# Editing a minibinder against a Bacteroidota PRD domain-containing protein

The binder covers a mostly helical surface of a PRD domain-containing protein from Bacteroidota. This patch is rich in glutamate and aspartate, with histidine, threonine and hydrophobic side chains among the acids.

Target sequence, possibly one domain of the protein: MKAVTVTTIKKELQHLEKEQLVELALRVTKYKIENKELMTYLLFEEHDEDHFIETIKAEMDDQFEDINTTSYHFIKKSVRKILRGVKKHVRYSKKIETEAALTIHFCRKLKEMDPSYRYNTVLTNMYDRQLGLAEKIIDKMHEDLQYDYKLEIEDFSLKR

Starting minibinder, 77 residues: LLRPNPEESRAFLRLVRAPRSSGDPRVRIARRLFRADVRARSEMFRTGSGEAIAAYEATFRALQAHVRRVIREDAAQ

Predicted complex (target, then binder):
């Protein structure tokens, strides 16, 4: 079956009542997990992207605080899980500013973590990769934003 | 939930990102309201209940109200 154009879909949706639109939205939401996740972002987060970013940063702070630090085995697993969460939130938003902000914050938390990430090769490689990604994202931004993000990176990246 | 205007967004960021050494009591209030909002959001996602959703909306509105109050106070100077 071939799909009609988005314009045609819009015209058909405009004939529906509120209750019909809700039911249709729910059917689309239930079709794939990605649709449910996108709907969640659109309904609860998109209205205030700055609030969304700061909320995820605060949750990340809590996640790093809760890491079991008794061995690097547990630390690695927890940090990988945190990074997967960052990538998931970025996928919902698709904004480069959100990706930069969350990736930079992840790098800061990993660098500042005790025990030090530097004593584990997996964590060190993860830090270097994510910091490099953040720098590439910043290079794509408007000049005004680049300056602010570069200062934030320098604030933690040049410390021992 | 209402979309903030650019002035509200800038004020929110100034308040929640301010240094811990800030002496401005409005920063402390904003951070307290924001942490309550983060907790309410987490509970809303955990339970999905109507009560949890209403609680999150209340904390978000309380935070917005404080941000707007700061804007009004600054404009009066």
């Amino acid at each position: 079956m071939k799909a009609v154009t988005v314009t045609t879909i819009k015209k058909e949706l405009q004939h529906l009542e509120k209750e019909q639109l809700v039911e249709l939205a729910l059917r689309v939401t239930k079709y794939k997990i990605e649709n449910k996740e996108l709907m969640t972002y659109l309904l609860f987060e998109e209205h205030d992207e700055d609030h969304f970013i700061e909320t995820i940063k605060a949750e990340m702070d809590d996640q790093f605080e809760d890491i079991n630090t008794t061995s690097y085995h547990f630390i690695k697993k927890s940090v990988r899980k945190i990074l997967r969460g960052v990538k998931k939130h970025v996928r919902y938003s698709k904004k480069i500013e959100t990706e930069a902000a969350l990736t930079i914050h992840f790098c800061r938390k990993l660098k500042e973590m005790d025990p030090s990430y530097r004593y584990n090769t997996v964590l060190t490689n993860m830090y270097d990769r994510q910091l490099g990604l953040a720098e590439k994202i910043i290079d794509k931004m408007h000049e005004d934003l680049q300056y602010d993000y570069k200062l934030e990176i320098e604030d933690f990246s040049l410390k021992r | 939930l209402l979309r903030p205007n650019p002035e509200e967004s800038r004020a929110f960021l100034r308040l929640v990102r301010a240094p811990r050494s800030s002496g401005d009591p409005r920063v402390r209030i904003a951070r307290r309201l924001f942490r309550a909002d983060v907790r309410a959001r987490s509970e809303m996602f955990r339970t999905g209940s109507g009560e949890a959703i209403a609680a999150y909306e209340a904390t978000f509105r309380a935070l917005q109200a404080h941000v707007r109050r700061v804007i009004r106070e600054d404009a009066a100077q």

Every structure and binding outcome here is computed, and nothing is measured. Each mutant is compared with the parent sequence, meaning the best design so far. Target residues are marked as such, and all others belong to the binder.

## S42R

Is S42R likely to make the binder stickier toward the target?

Prediction: Yes, likely stickier. Ser42, in helix 2, has no steady partner, whereas arginine forms salt bridges with target Glu59 and Asp62. Its reach and positive charge plausibly suit this acidic surface. S42R joins the parent sequence.

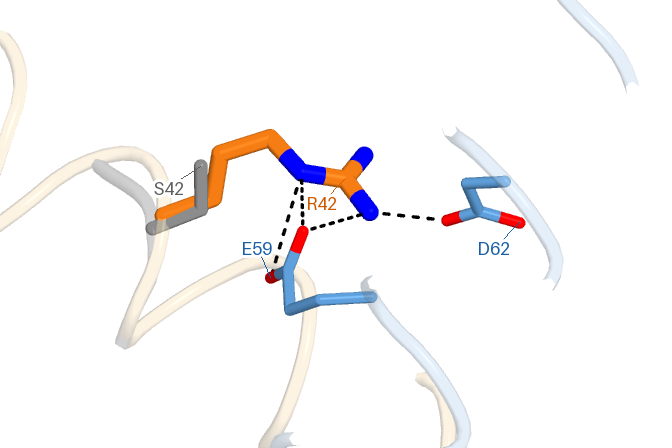
S42R, with the old side chain in gray, the new one in orange, and target Glu59 and Asp62 in blue. Throughout, dashed lines are the polar contacts of just the one model drawn; the discussion ignores those that don't recur across predictions.

## R41L

Would the R41L mutant bind less well than the parent sequence?

Prediction: Yes, far less well. Arg41, in helix 2, rests against target Thr55 and pairs with target Glu45. The shorter, uncharged leucine only grazes them, and neighboring Arg42 loses its bridge to target Glu59. Arg41 stays.

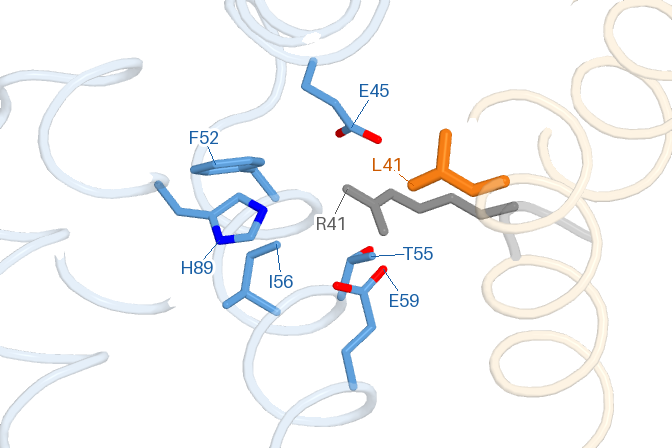
R41L beside target Glu45, Thr55 and Glu59.

## F34A

True or false: F34A weakens binding.

Prediction: True, it is expected to become much weaker. Phe34, in helix 2, lies across target His51, Glu54, Thr55 and Ala58. The alanine mutant cannot be placed reliably on the target, which suggests that the missing bulk helps seat the binder. The edit is dropped.

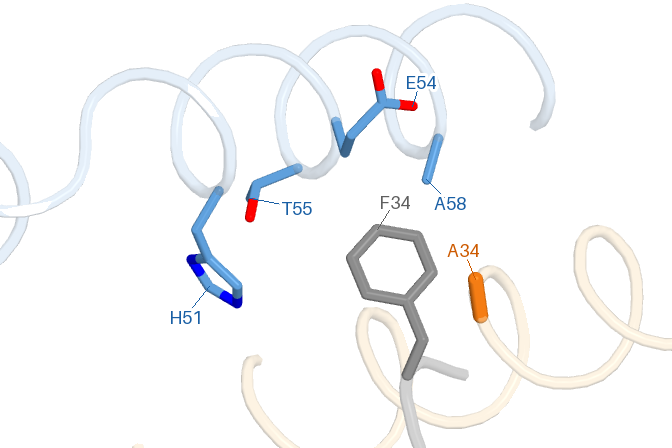
F34A beside target His51, Glu54, Thr55 and Ala58.

## R41Y

What's R41Y likely to do to binding?

Prediction: Likely diminish it. Tyrosine keeps contact with target Glu45 and Thr55 and reaches target Ile56 and His89. However, the salt bridge to target Glu45 disappears, as does Arg42's to target Glu59. Extra packing seems to make up only partly for the missing charge, and Arg41 stays.

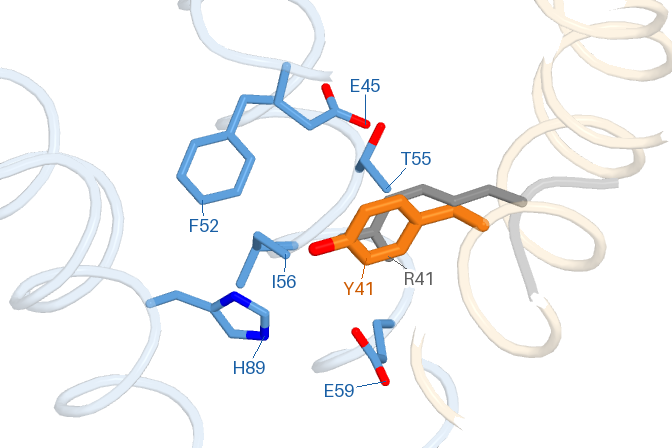
R41Y beside target Glu45, Thr55, Ile56 and His89.

## D37F

How would you rate D37F as a change to binding?

Prediction: Beneficial, most likely. In helix 2, Asp37's hydrogen bond to target His51 gives way to a ring packed against that histidine. Removing a negative charge near an acidic surface may also help. Elsewhere some contacts fade, while Ser9 gains a hydrogen bond to target Asp48 and Arg35 a bridge to target Glu65. The parent sequence now carries D37F/S42R.

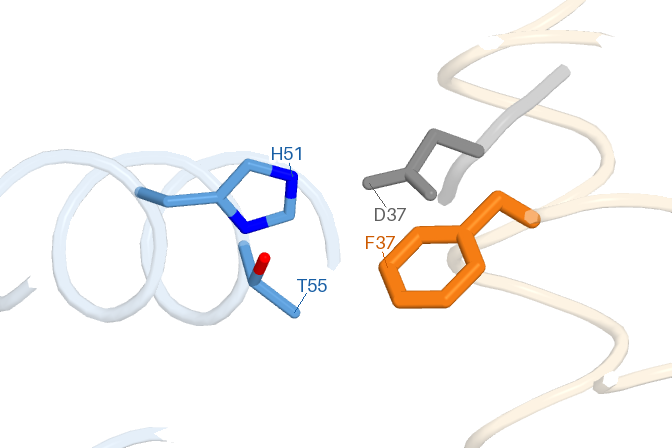
D37F beside target His51 and Thr55.

## F34I

Is F34I likely to make the binder stickier?

Prediction: No, likely much less sticky. Phenylalanine covers target Glu54, Thr55 and Ala58, but isoleucine reaches only the last. Phe37 also loses target His51. Hydrophobicity alone appears insufficient when the side chain is short and branched, and Phe34 remains.

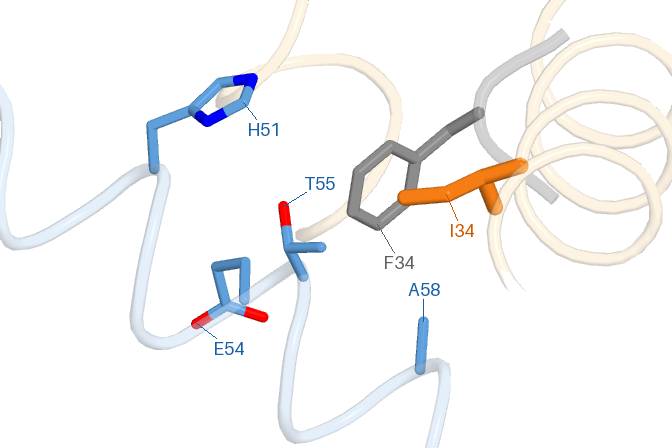
F34I beside target Glu54, Thr55 and Ala58.

## R42K

Would the R42K mutant bind less well than the parent sequence?

Prediction: Yes, far less well. In this parent, Arg42 bridges to target Glu37 while lying near the like-charged target Lys88. Lysine merely brushes target Glu59, and Phe12, Phe37 and Arg41 each lose a packing contact. Since the charge is unchanged, arginine's longer reach or broader hydrogen-bonding tip may be what matters. Arg42 stays.

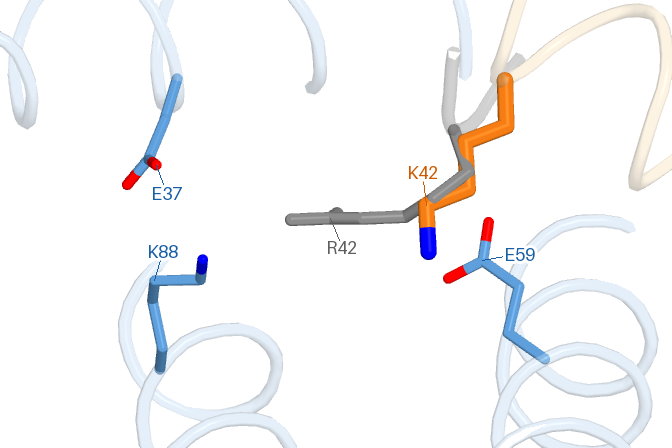
R42K beside target Glu37, Glu59 and Lys88.

## F12L

True or false: F12L makes this a weaker binder.

Prediction: True, it likely becomes weaker. Phe12, in helix 1, sits against target His51 and Glu54, while leucine hardly reaches the histidine. Other helix 1 residues gain contacts, but Phe37, Arg41 and Phe45 lose some, suggesting a less favorable seating. The edit is dropped.

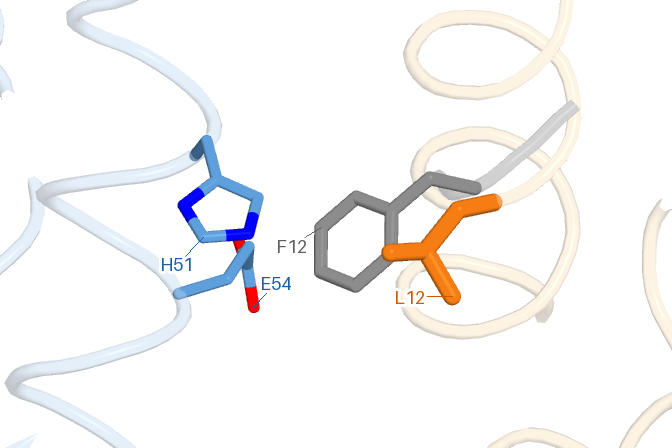
F12L beside target His51 and Glu54.

## F12M

What's F12M likely to do to binding?

Prediction: Likely diminish it sharply. Methionine keeps contact with target His51 but loses target Glu54, and Phe37, Arg41 and Phe45 again give up contacts. Together with the leucine result, this points to a need for the flat ring. Phe12 remains.

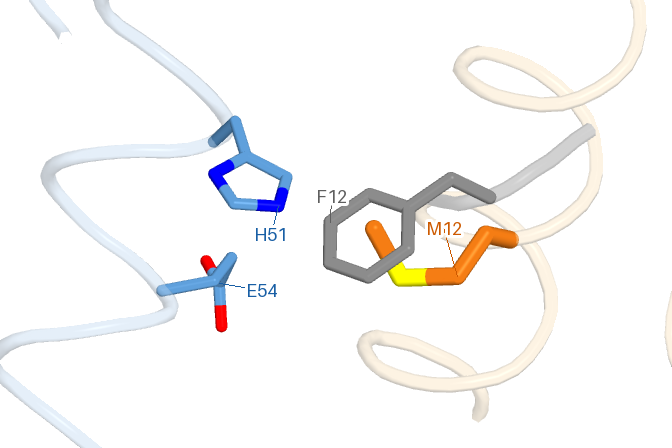
F12M beside target His51 and Glu54.

## P4F

How does P4F rate as a change to binding?

Prediction: Beneficial, most likely. Pro4, in the N-terminal loop, touches target His47. Phenylalanine instead joins Phe12 and Phe37 around target His51, plausibly enclosing it more snugly. Arg17 also gains a salt bridge to target Asp50. The parent sequence becomes P4F/D37F/S42R.

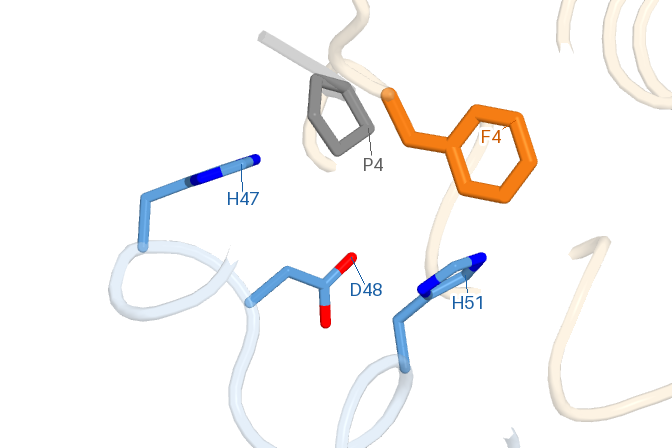
P4F beside target His47, Asp48 and His51.

## R3A

Is R3A likely to make the binder stickier?

Prediction: No, likely unchanged. At this loop position, alanine leans on target His47 just as arginine does, so length and charge seem dispensable. Arg41 loses its bridge to target Glu59 at no evident cost. The edit is not kept.

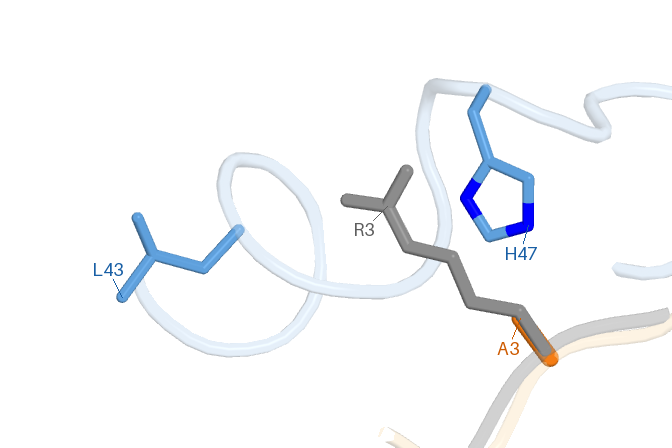
R3A beside target Leu43 and His47.

## F4W

Would the F4W mutant bind less well than the parent sequence?

Prediction: Yes, less well. Tryptophan preserves the packing against target His51 and adds hydrogen bonds to it and, through backbone, to target His47. These contacts do not explain the decline. Phe4 stays.

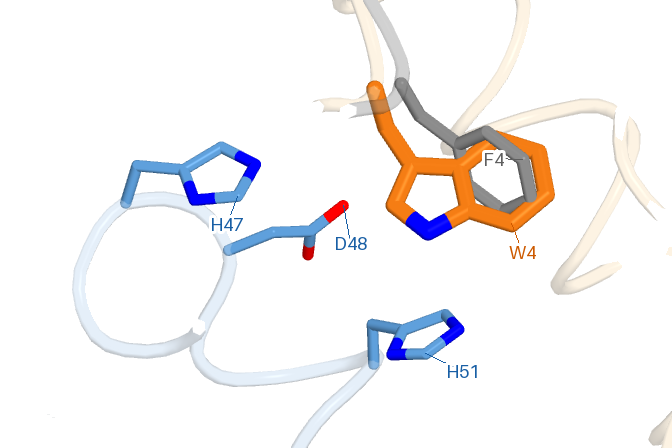
F4W beside target His47, Asp48 and His51.

## F45K

True or false: F45K weakens binding.

Prediction: True, it is expected to become far weaker. Phe45, in helix 2, lies against target Lys36, Glu37 and Thr40, whereas lysine only skims target Thr40 and Glu45. Despite the nearby acids, this spot seems to favor a broad nonpolar face over a positive charge. Phe45 remains.

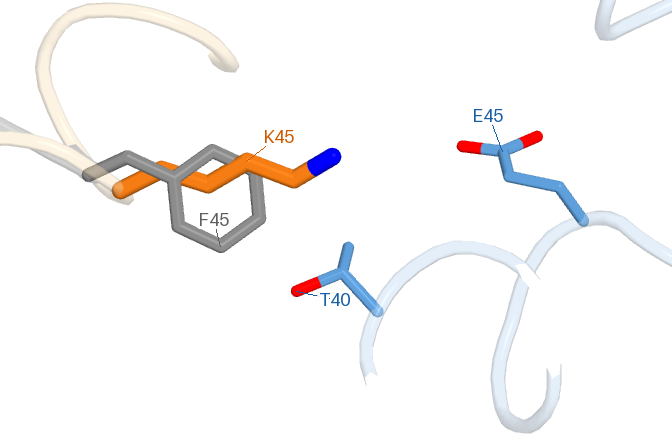
F45K beside target Thr40 and Glu45, with the old binder laid onto the new pose.

## R41V

What's R41V likely to do to binding?

Prediction: Likely diminish it greatly. Here Arg41 bridges to target Glu45 and Glu59 and lies along target Thr55. Valine holds no lasting contact, and Phe4 and Phe12 both lose target His51. Like leucine and tyrosine, it lacks the combination of length and charge that this site appears to need. Arg41 stays.

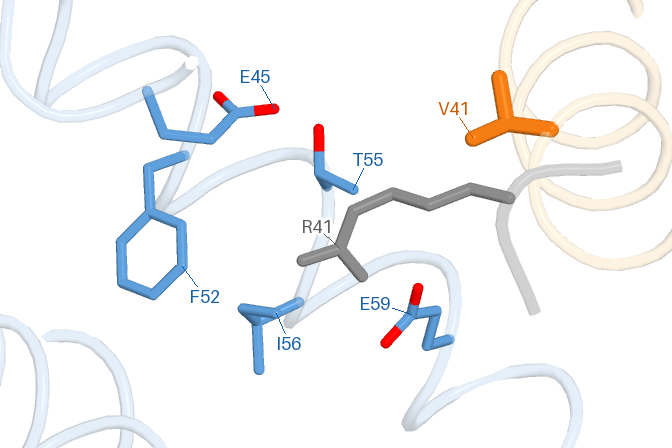
R41V beside target Glu45, Thr55 and Glu59.

## F34M

How would you rate F34M as a change to binding?

Prediction: Neutral, most likely. Methionine covers target Glu54, Thr55 and Ala58 as phenylalanine does. Set against alanine and isoleucine, this suggests that spanning the patch matters more than having a ring. The parent sequence keeps Phe34.

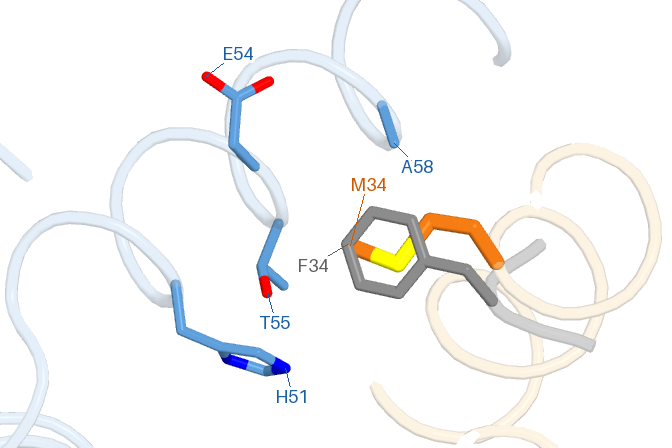
F34M beside target Glu54, Thr55 and Ala58.

## F12L with Phe4 present

Is F12L likely to make the binder stickier now that it carries Phe4?

Prediction: No, likely far less sticky. Leucine again loses target Glu54 and scarcely meets target His51, and both Phe4 and Phe37 come away from that histidine. Phe12 may therefore support the whole aromatic cluster, and it stays.

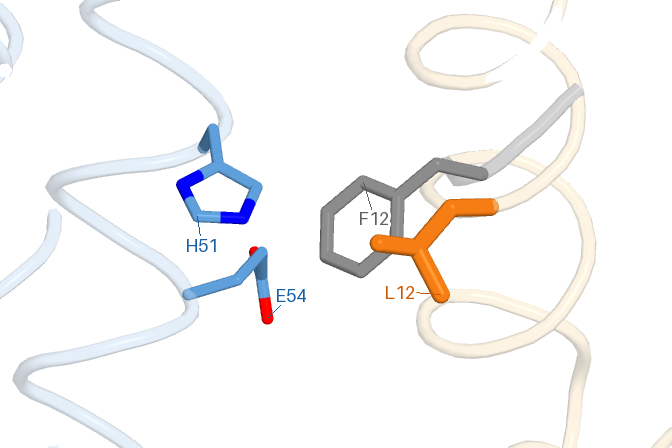
F12L beside target His51 and Glu54.

## S9Y

Would the S9Y mutant bind less well than the parent sequence?

Prediction: Yes, much less well. Ser9, in helix 1, hydrogen-bonds to target Asp48. Tyrosine keeps that link, packs against target Asp48 and His51, and bonds to the histidine's backbone. Yet Phe4 and Phe37 lose that histidine, perhaps crowded out by the new ring. Ser9 remains.

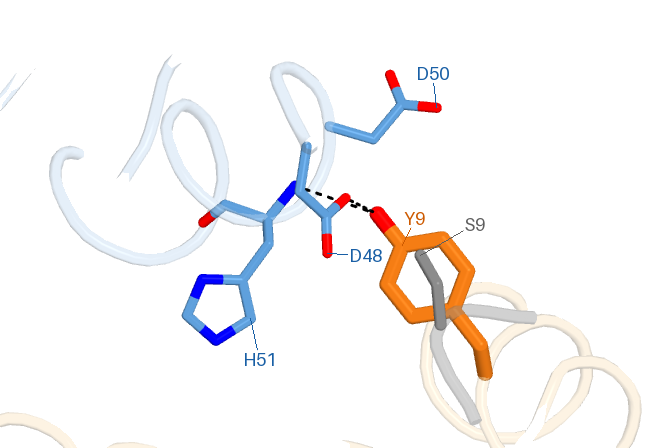
S9Y beside target Asp48, Asp50 and His51.

## L1V

True or false: L1V makes this a weaker binder.

Prediction: False; its modelled binding barely shifts. Leu1, at the start of the loop, touches target Phe44, while valine finds no steady partner. That contact apparently contributes little. The edit is not kept.

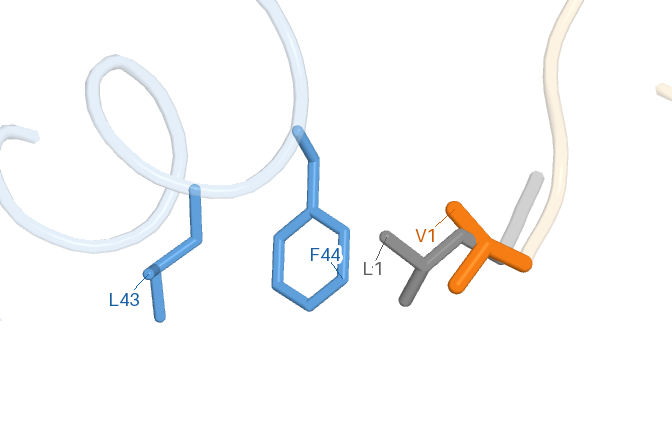
L1V beside target Leu43 and Phe44.

## R35Y

What's R35Y likely to do to binding?

Prediction: Likely nothing. Arg35, in helix 2, forms salt bridges with target Asp62 and Glu65. Tyrosine instead lies against target Ala58, Asp61 and Asp62 and hydrogen-bonds to target Asp61. The trade seems about even, and Arg35 stays.

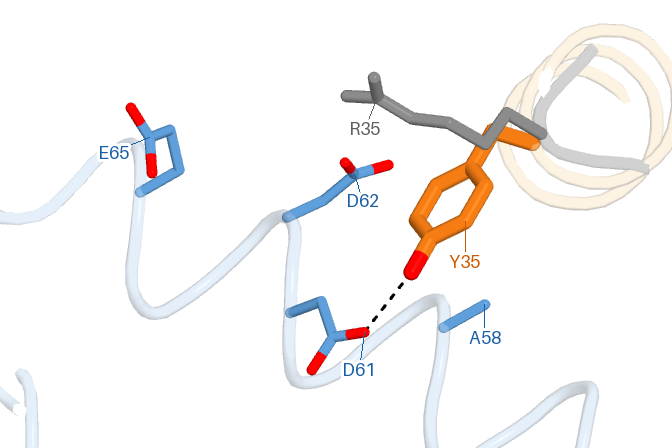
R35Y beside target Ala58, Asp61, Asp62 and Glu65.

## The resulting design and what this target wants

The best design overall is P4F/D37F/S42R, predicted to bind far better than the starting minibinder.

Final sequence: LLRFNPEESRAFLRLVRAPRSSGDPRVRIARRLFRAFVRARREMFRTGSGEAIAAYEATFRALQAHVRRVIREDAAQ

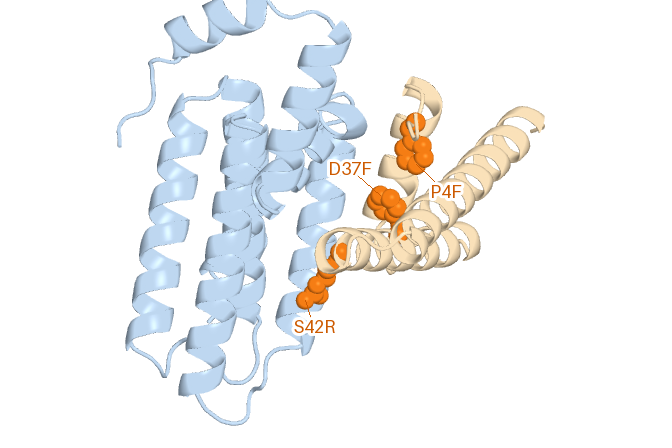
The final complex, with the target in pale blue, the binder in pale orange, and the P4F/D37F/S42R side chains as orange spheres.

The predictions favor phenylalanines at binder positions 4, 12 and 37, gathered around target His51, with a small serine at position 9. Along helix 2, they favor phenylalanine or methionine at 34 to span target Glu54, Thr55 and Ala58, and phenylalanine at 45 against target Thr40. Arginine is preferred at 41, where it pairs with target Glu45 and Glu59. It is also preferred at 42, although its partners vary between models and it has no steady contact in the final one.

Binder positions 1, 3 and 35 each tolerate the one replacement tried. The predictions argue against short side chains at 34, uncharged ones at 41, losing the ring at 12, and extra bulk at 4 or 9. Acidic as this target is, positive charge alone does not appear to be enough: lysine at either 42 or 45 sharply lowers predicted binding.